# Design review: a nanobody against a Buttiauxella ubiquitin-like domain

The starting design was a 123-residue nanobody (VHH) that sat with all three CDRs against a ubiquitin-like domain-containing protein from an unclassified Buttiauxella. All structures here were computed rather than measured, so every effect on binding is a prediction.

Target sequence: MQINFVDENDSEFSLDVESADTILNVKSRIADNTGVSIDRIRLVYNGKVLDEGLTLGVYNIADGATINIV

Starting design: QVQLVESGGGLAKPGGSLRLSCVATGTLFNILFMGWYRQAPGKDRELVAEIDIFGKTYYADSVKGRFTISRDDAKNAVYLQMSDLKSEDTAVYYCNITTLVERGGRYGAADYWGQGTRVTVSS

Here is the predicted structure of the unmutated complex.
């Protein structure tokens, strides 16, 4: 599934991910794409900070969703 | 209004210990991080340690193994236990709490800062 990411500066990009991917896996791929340290990547969806130990599926994040990088 | 009140700074000898405390007055919502920064004379402010809402910690390389951050959610407090202090740890230490904010359909961060507490390490 394709997920959109947007930062505070309105820079956007997309990743093709799976519902079984952990938030940590997603952060690792964002770090590779942006060069930002994985420890500095914070993800927010639907007003909630995403726990890196959980999966996209646990948060019911589906195709076409937008996740904020804070 | 939220104010951050720091305490625990002072004079220490090399190898000594200090414990910094920071307590928020008022109500904070949607906390992302609590942390400690420091600024030595003539240098930029640098992140020392932070702890997120899930309990994950980050430490600057210069303090790893010597400093420990912790929090007390019931008191809206964050602490920095400093051990094996060195002269290069001399700085003003600032408490920081960062909250999630929503503006214009986007999420961002808002920072709260204390006024700082001085730590001096000298023989």
């Amino acid at each position: 599934m394709q997920i959109n990411f947007v930062d505070e500066n309105d820079s956007e990009f997309s990743l093709d991910v799976e519902s079984a991917d952990t938030i940590l896996n997603v952060k690792s791929r964002i770090a590779d794409n942006t060069g930002v340290s994985i420890d500095r990547i914070r993800l927010v969806y639907n007003g909630k900070v995403l726990d890196e130990g959980l999966t996209l599926g646990v948060y019911n994040i589906a195709d076409g969703a937008t996740i904020n990088i804070v | 209004q939220v104010q951050l009140v720091e305490s625990g700074g002072g004079l220490a000898k090399p190898g000594g210990s200090l414990r910094l405390s920071c307590v928020a007055t008022g109500t904070l919502f949607n906390i992302l991080f609590m942390g400690w920064y420091r600024q030595a004379p003539g240098k930029d402010r640098e992140l020392v340690a932070e702890i997120d809402i899930f309990g994950k910690t980050y430490y600057a390389d210069s303090v790893k193994g010597r400093f420990t951050i912790s929090r007390d959610d019931a008191k809206n407090a964050v602490y920095l236990q400093m051990s094996d202090l060195k002269s290069e740890d001399t700085a003003v230490y600032y408490c920081n709490i960062t909250t999630l904010v929503e503006r214009g359909g986007r999420y961002g961060a808002a920072d709260y800062w204390g006024q700082g507490t001085r730590v001096t390490v000298s023989s």

Numbering is sequential along each chain and follows no antibody scheme. In CDR1, L32 lay against target V49 and F33 against target R42. In CDR2, E50 formed salt bridges with target R40 and R42, I53 and F54 covered the target loop from V49 to D51, and K56 paired with target E52. CDR3 placed L100 and Y107 over target V44 and G47, while R106 paired with target D10 and the backbone of A109 hydrogen-bonded to target E8.

Each variant was made from, and compared with, the best design at that point, called the parent. Mutations always refer to the binder.

## G108W

G108 in CDR3, which only grazed target E8 and V70, became tryptophan. Predicted binding was essentially unchanged, and the starting design remained the parent. The indole rested against target E8, but that contact brought no evident benefit in this background.

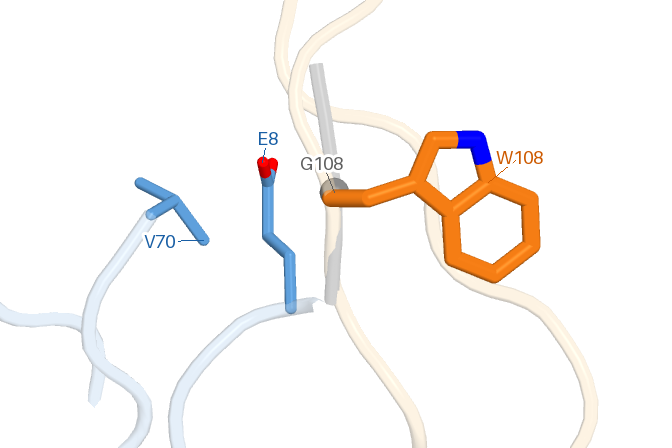
G108W near target E8 and V70, with the old side chain in gray, the new one in orange and target residues in blue. The close-ups each come from a single predicted structure, whose polar contacts are dashed; only those that persist from model to model count as bonds in the text.

## L32K and F33W

Two CDR1 residues changed together: L32, which touched target V49, and F33, which touched target R42. The modelled interface improved greatly, and this variant became the parent.

K32 kept the contact with target V49, while W33 spanned target R42, V49 and V70. Elsewhere, framework L47 gained a contact with target R40, and binder Y107 with target N46. The larger ring probably helped by covering two hydrophobic valines as well as the arginine, although neither mutation was tested alone.

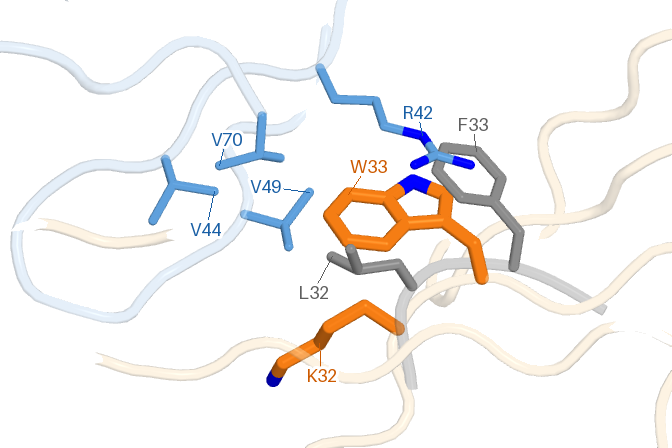
L32K and F33W with target R42, V44, V49 and V70.

## Y107T

Threonine replaced Y107, which lay across target V44, N46, G47 and N68. The tyrosine also hydrogen-bonded to the backbone of target G47 and, through its own backbone, to target N68. The result was a large predicted loss, and the parent was kept. The variant could not be placed reliably on the target, plausibly because a short, branched side chain cannot cover the same surface or reach as far.

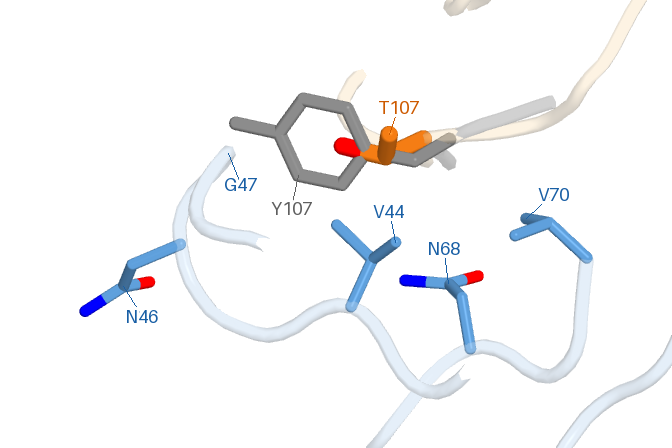
Y107T with target V44, N46, G47, N68 and V70.

## G108W alongside K32 and W33

G108, still at the fringe of target E8 and V70, was mutated to tryptophan in the parent carrying the CDR1 changes. The predicted effect was positive, and W108 was carried forward. It leaned on target E8 just as before, so the contacts do not explain the different outcome. The value of this mutation apparently depended on the rest of the binder.

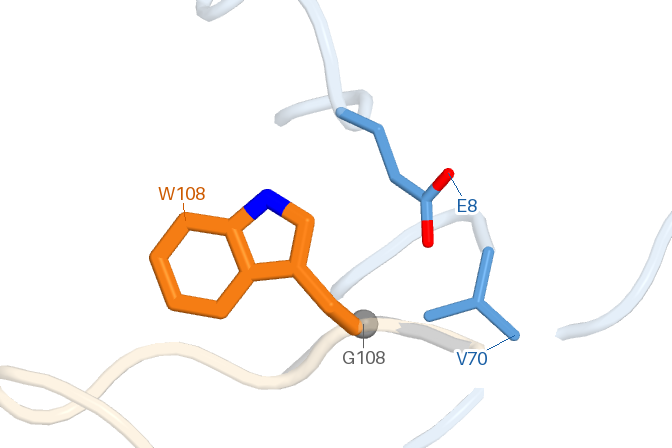
G108W beside target E8 and V70.

## V101I

V101 in CDR3 had no consistent contact with the target and was lengthened to isoleucine. The predicted effect was neutral, leaving the parent in place. I101 found no lasting partner either, so the extra carbon presumably added nothing to the interface.

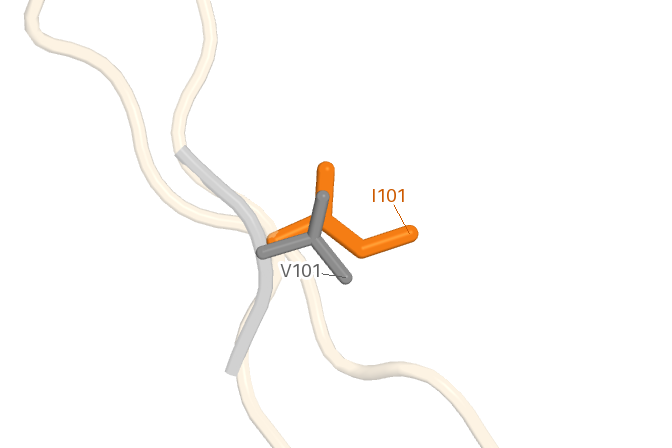
V101I, with no target residue near enough to be drawn.

## R106K and Y107H

This variant changed two CDR3 neighbours. R106 touched target V6, hydrogen-bonded to the backbone of target D7 and formed a salt bridge with target D10, while Y107 covered the patch around target G47. The pair was predicted to impair binding severely and was dropped.

No dependable pose emerged. Lysine keeps the charge and histidine keeps a ring, but they probably could not reproduce the hydrogen-bonding geometry of arginine or the reach of tyrosine. Their separate shares of the loss are unknown.

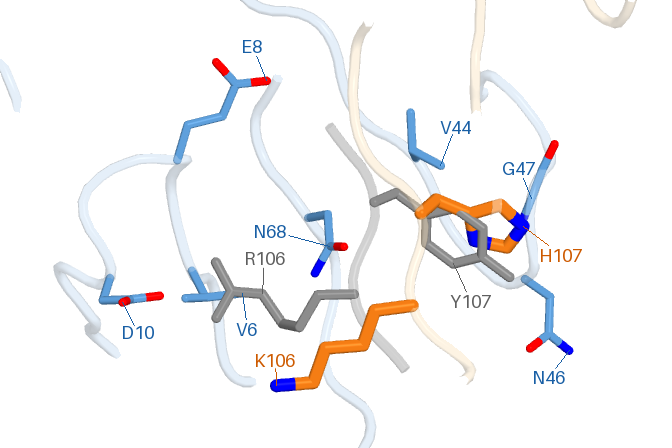
R106K and Y107H laid onto the parent's pose, with target V6, E8, D10, V44, N46, G47 and N68.

## T98V and L100R

In CDR3, T98 only brushed target R42, and L100 sat on target V44 and V70. With valine and arginine in their places, the modelled interface deteriorated sharply, so the parent stood. The binding mode was left uncertain. Putting a charge against two valines is a likely cause, though loss of the threonine hydroxyl may also have mattered.

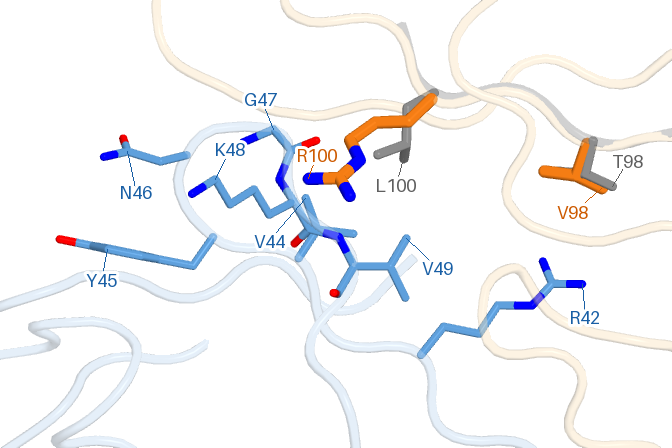
T98V and L100R overlaid on the parent's pose, with target R42, V44, G47 and V49 among the residues drawn.

## R106F

Phenylalanine replaced R106, the partner of target V6, D7 and D10. This mutation was predicted to diminish binding greatly and was not retained. Modelling gave no trustworthy placement. A phenyl ring can offer hydrophobic contact but neither a salt bridge nor a comparable hydrogen bond, which suggests that the polar interactions were what this site needed.

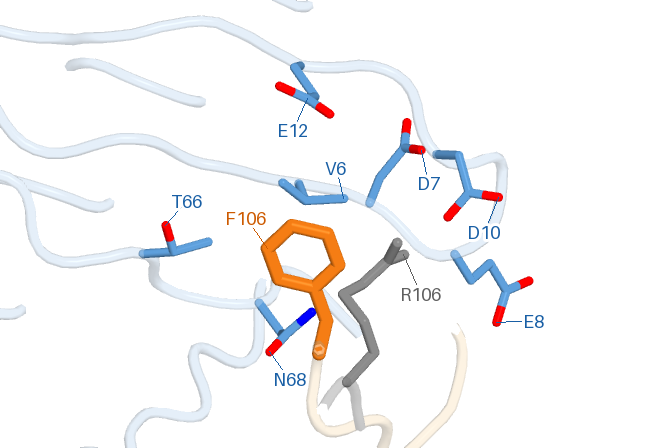
R106F among target residues including V6, D7, D10 and N68.

## W33Y and L100R

W33, which spanned target R42, V49 and V70, became tyrosine, and L100, on target V44 and V70, became arginine. The predicted effect was strongly negative, and neither mutation was kept.

The complex had no well-defined arrangement. Both variants containing R100 fared badly, casting suspicion on a charge at this hydrophobic patch. However, L100R was never isolated, and the smaller ring at position 33 may have given up contact too.

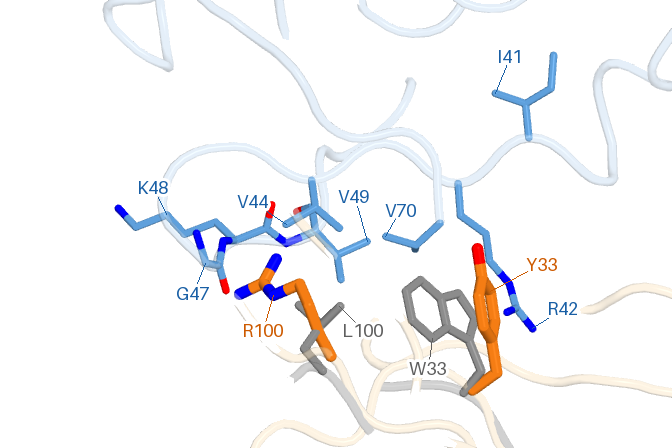
W33Y and L100R laid onto the parent's pose, with target residues including R42, V44, V49 and V70.

## L100P

Proline took the place of L100 against target V44 and V70. A predicted loss followed, and leucine stayed. P100 still touched target V44 but no longer reached V70. Reduced hydrophobic coverage could account for this, as could the constraint that proline puts on the CDR3 backbone.

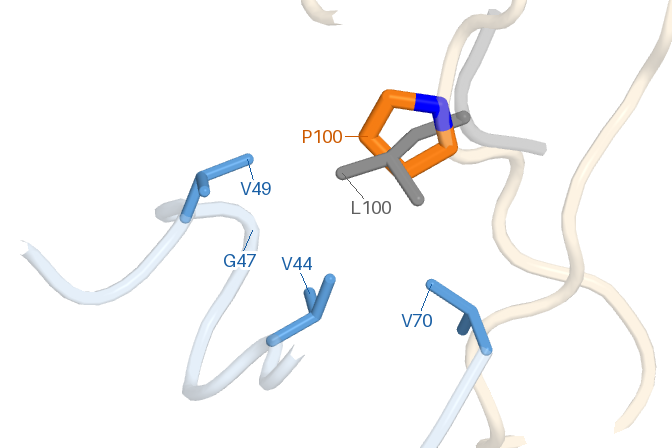
L100P with target V44, G47, V49 and V70.

## T98Y

T98, in marginal contact with target R42, was changed to tyrosine. The modelled interface deteriorated greatly, and the parent was retained. Y98 made fuller contact with target R42, so the contacts alone do not explain the result. One possibility is that the bulky ring crowded an arginine already engaged by binder W33 and E50.

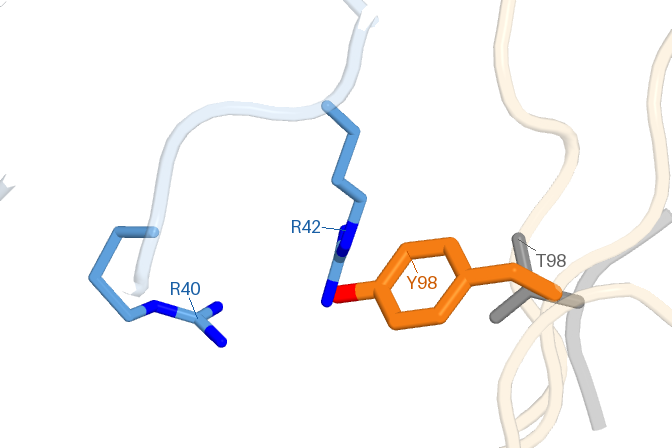
T98Y near target R40 and R42.

## F54N

F54 in CDR2, which lay along target V49, L50 and D51, became asparagine. The mutation was predicted to boost binding, making this variant the parent.

N54 gave up the contact with target L50, stayed against D51 and formed a hydrogen bond to the backbone of V49. Binder L100 also picked up a contact with target G47. An exposed backbone beside an aspartate probably suited a small amide better than a phenyl ring.

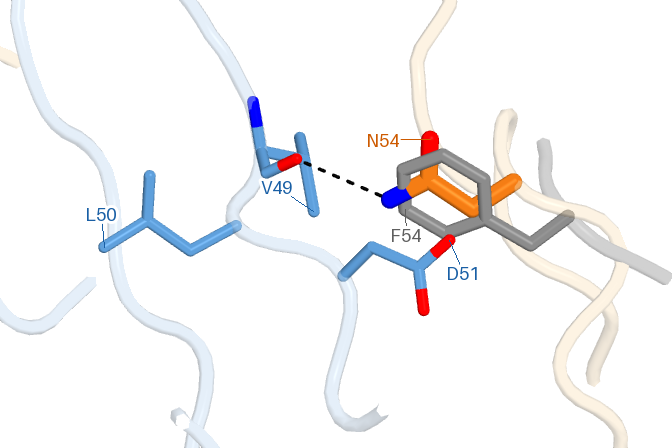
F54N against target V49, L50 and D51.

## V101I alongside N54

Isoleucine was tried in the new parent at V101, which still lacked a stable target contact. Predicted binding held about level, and valine was kept. I101 again made no persistent contact, consistent with a position outside the binding surface.

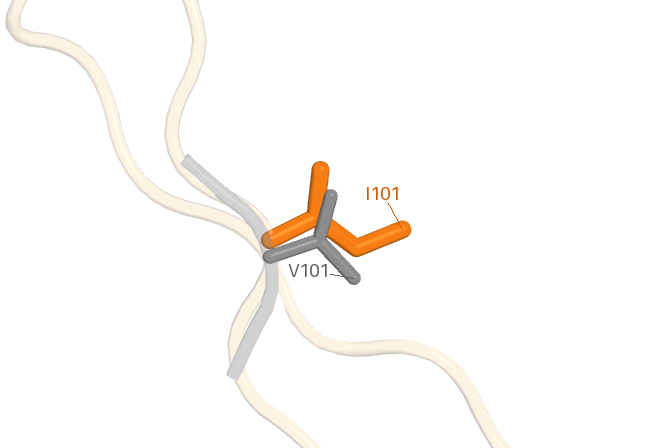
V101I, with no target residue within drawing distance.

## T98S

Serine replaced T98 at the edge of target R42. There was no clear predicted gain or loss, so the parent did not change. S98 touched the arginine just as lightly. Binder W33 gained a contact with target V44, while binder Y107 lost one with target N46. The threonine methyl group thus appeared dispensable.

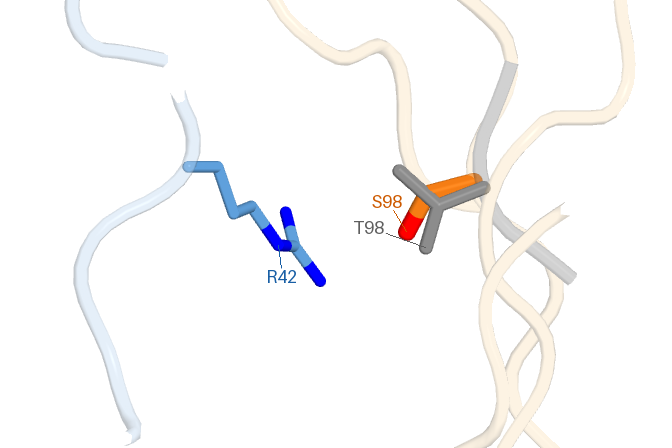
T98S beside target R42.

## E50Q

E50, which formed salt bridges with target R40 and R42, was mutated to glutamine. This was predicted to impair binding severely, and glutamate was retained. Q50 lost both bridges and only skimmed target R42, and binder L47 lost its contact with target R40. Because glutamine is nearly the same size as glutamate, the missing negative charge is the likeliest explanation.

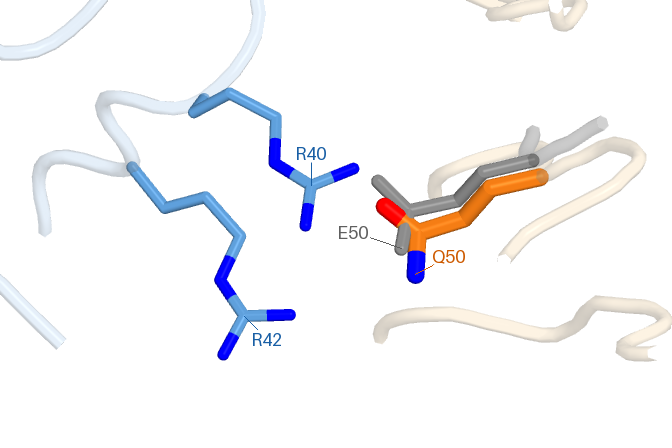
E50Q with target R40 and R42.

## E50D and T98I

Aspartate replaced E50, the partner of target R40 and R42, and isoleucine replaced T98, which scarcely met target R42. Together they produced a large predicted loss and were discarded. No reliable pose was found. The shorter acid may have failed to reach both arginines, or isoleucine may have crowded the site, and this variant could not distinguish the two.

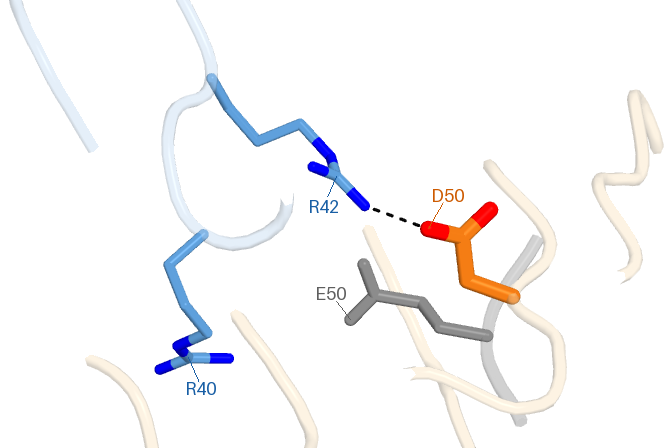
E50D with target R40 and R42.

## T98L and R106T

T98, just within reach of target R42, became leucine, and R106 became threonine. In this parent, R106 hydrogen-bonded to target N68 as well as engaging V6, D7 and D10. The predicted effect was strongly negative, and the parent stood.

The variant's position on the target was unresolved. Losing the arginine's polar network would fit the other variants at position 106, but added bulk at position 98 could have contributed.

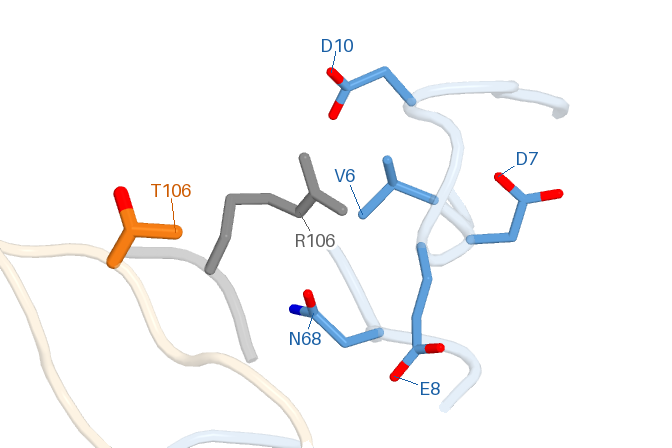
R106T overlaid on the parent's pose, with target V6, D7, E8, D10 and N68.

## K56Q and Y107F

K56 lay against target E52 in a salt bridge, hydrogen-bonded to the backbone of target D39 and sat near the like charge of target K27. It became glutamine, while Y107, on target V44, N46, G47 and N68, became phenylalanine. The combination was predicted to diminish binding greatly and was not adopted.

No convincing pose was obtained. Any relief from repulsion by target K27 was probably outweighed by losing the salt bridge, the tyrosine hydroxyl that likely bonded to target G47, or both.

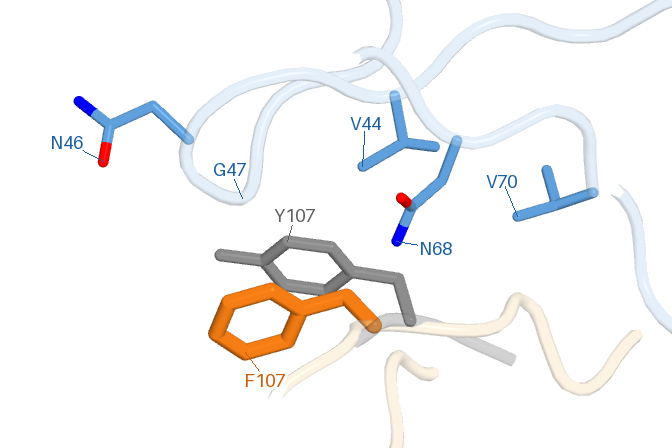
Y107F with target V44, N46, G47, N68 and V70.

## The design with L32K, F33W, F54N and G108W

The best design overall carried these four mutations. It showed a large predicted gain over the start, and its interface was modelled with confidence.

Final design: QVQLVESGGGLAKPGGSLRLSCVATGTLFNIKWMGWYRQAPGKDRELVAEIDINGKTYYADSVKGRFTISRDDAKNAVYLQMSDLKSEDTAVYYCNITTLVERGGRYWAADYWGQGTRVTVSS

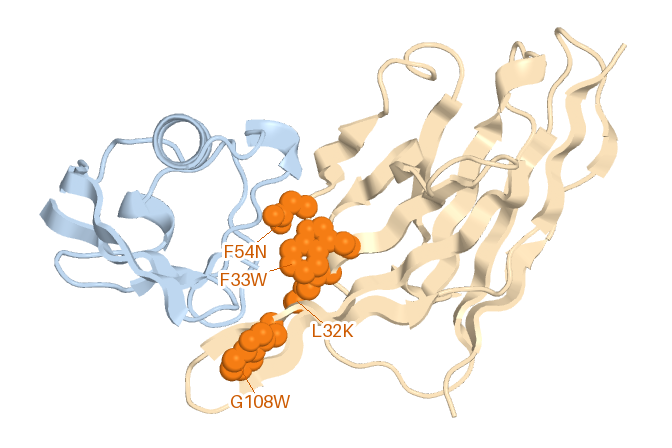
The whole final complex, with the target in pale blue, the binder in pale orange and the side chains that differ from the start as orange spheres.

## What this target wants from a binder

The predictions favored a hydrophobic centre flanked by matched charges. Single mutations gave the clearest support to binder E50 against target R40 and R42, binder R106 against target D7 and D10, and binder Y107 across target V44, G47 and N68. Leucine at binder position 100 suited the nonpolar surface around target V44.

Around these anchors, the models preferred W33 over target R42, V49 and V70, although its benefit was seen only together with K32. They also favored a small hydrogen-bonding amide at position 54 and, once the CDR1 mutations were present, tryptophan at 108. Position 98 accepted the small hydroxyl side chains of threonine and serine, and 101 accepted valine or isoleucine. Binder K56 is reasonable to keep opposite target E52, though it was never changed alone.

The predictions argued against neutralizing E50, replacing R106, shrinking Y107, or placing proline at 100 or tyrosine at 98. Aspartate at 50, tyrosine at 33, arginine at 100, phenylalanine at 107 and aliphatic residues at 98 appeared only in unfavorable pairs, so the case against each is weaker.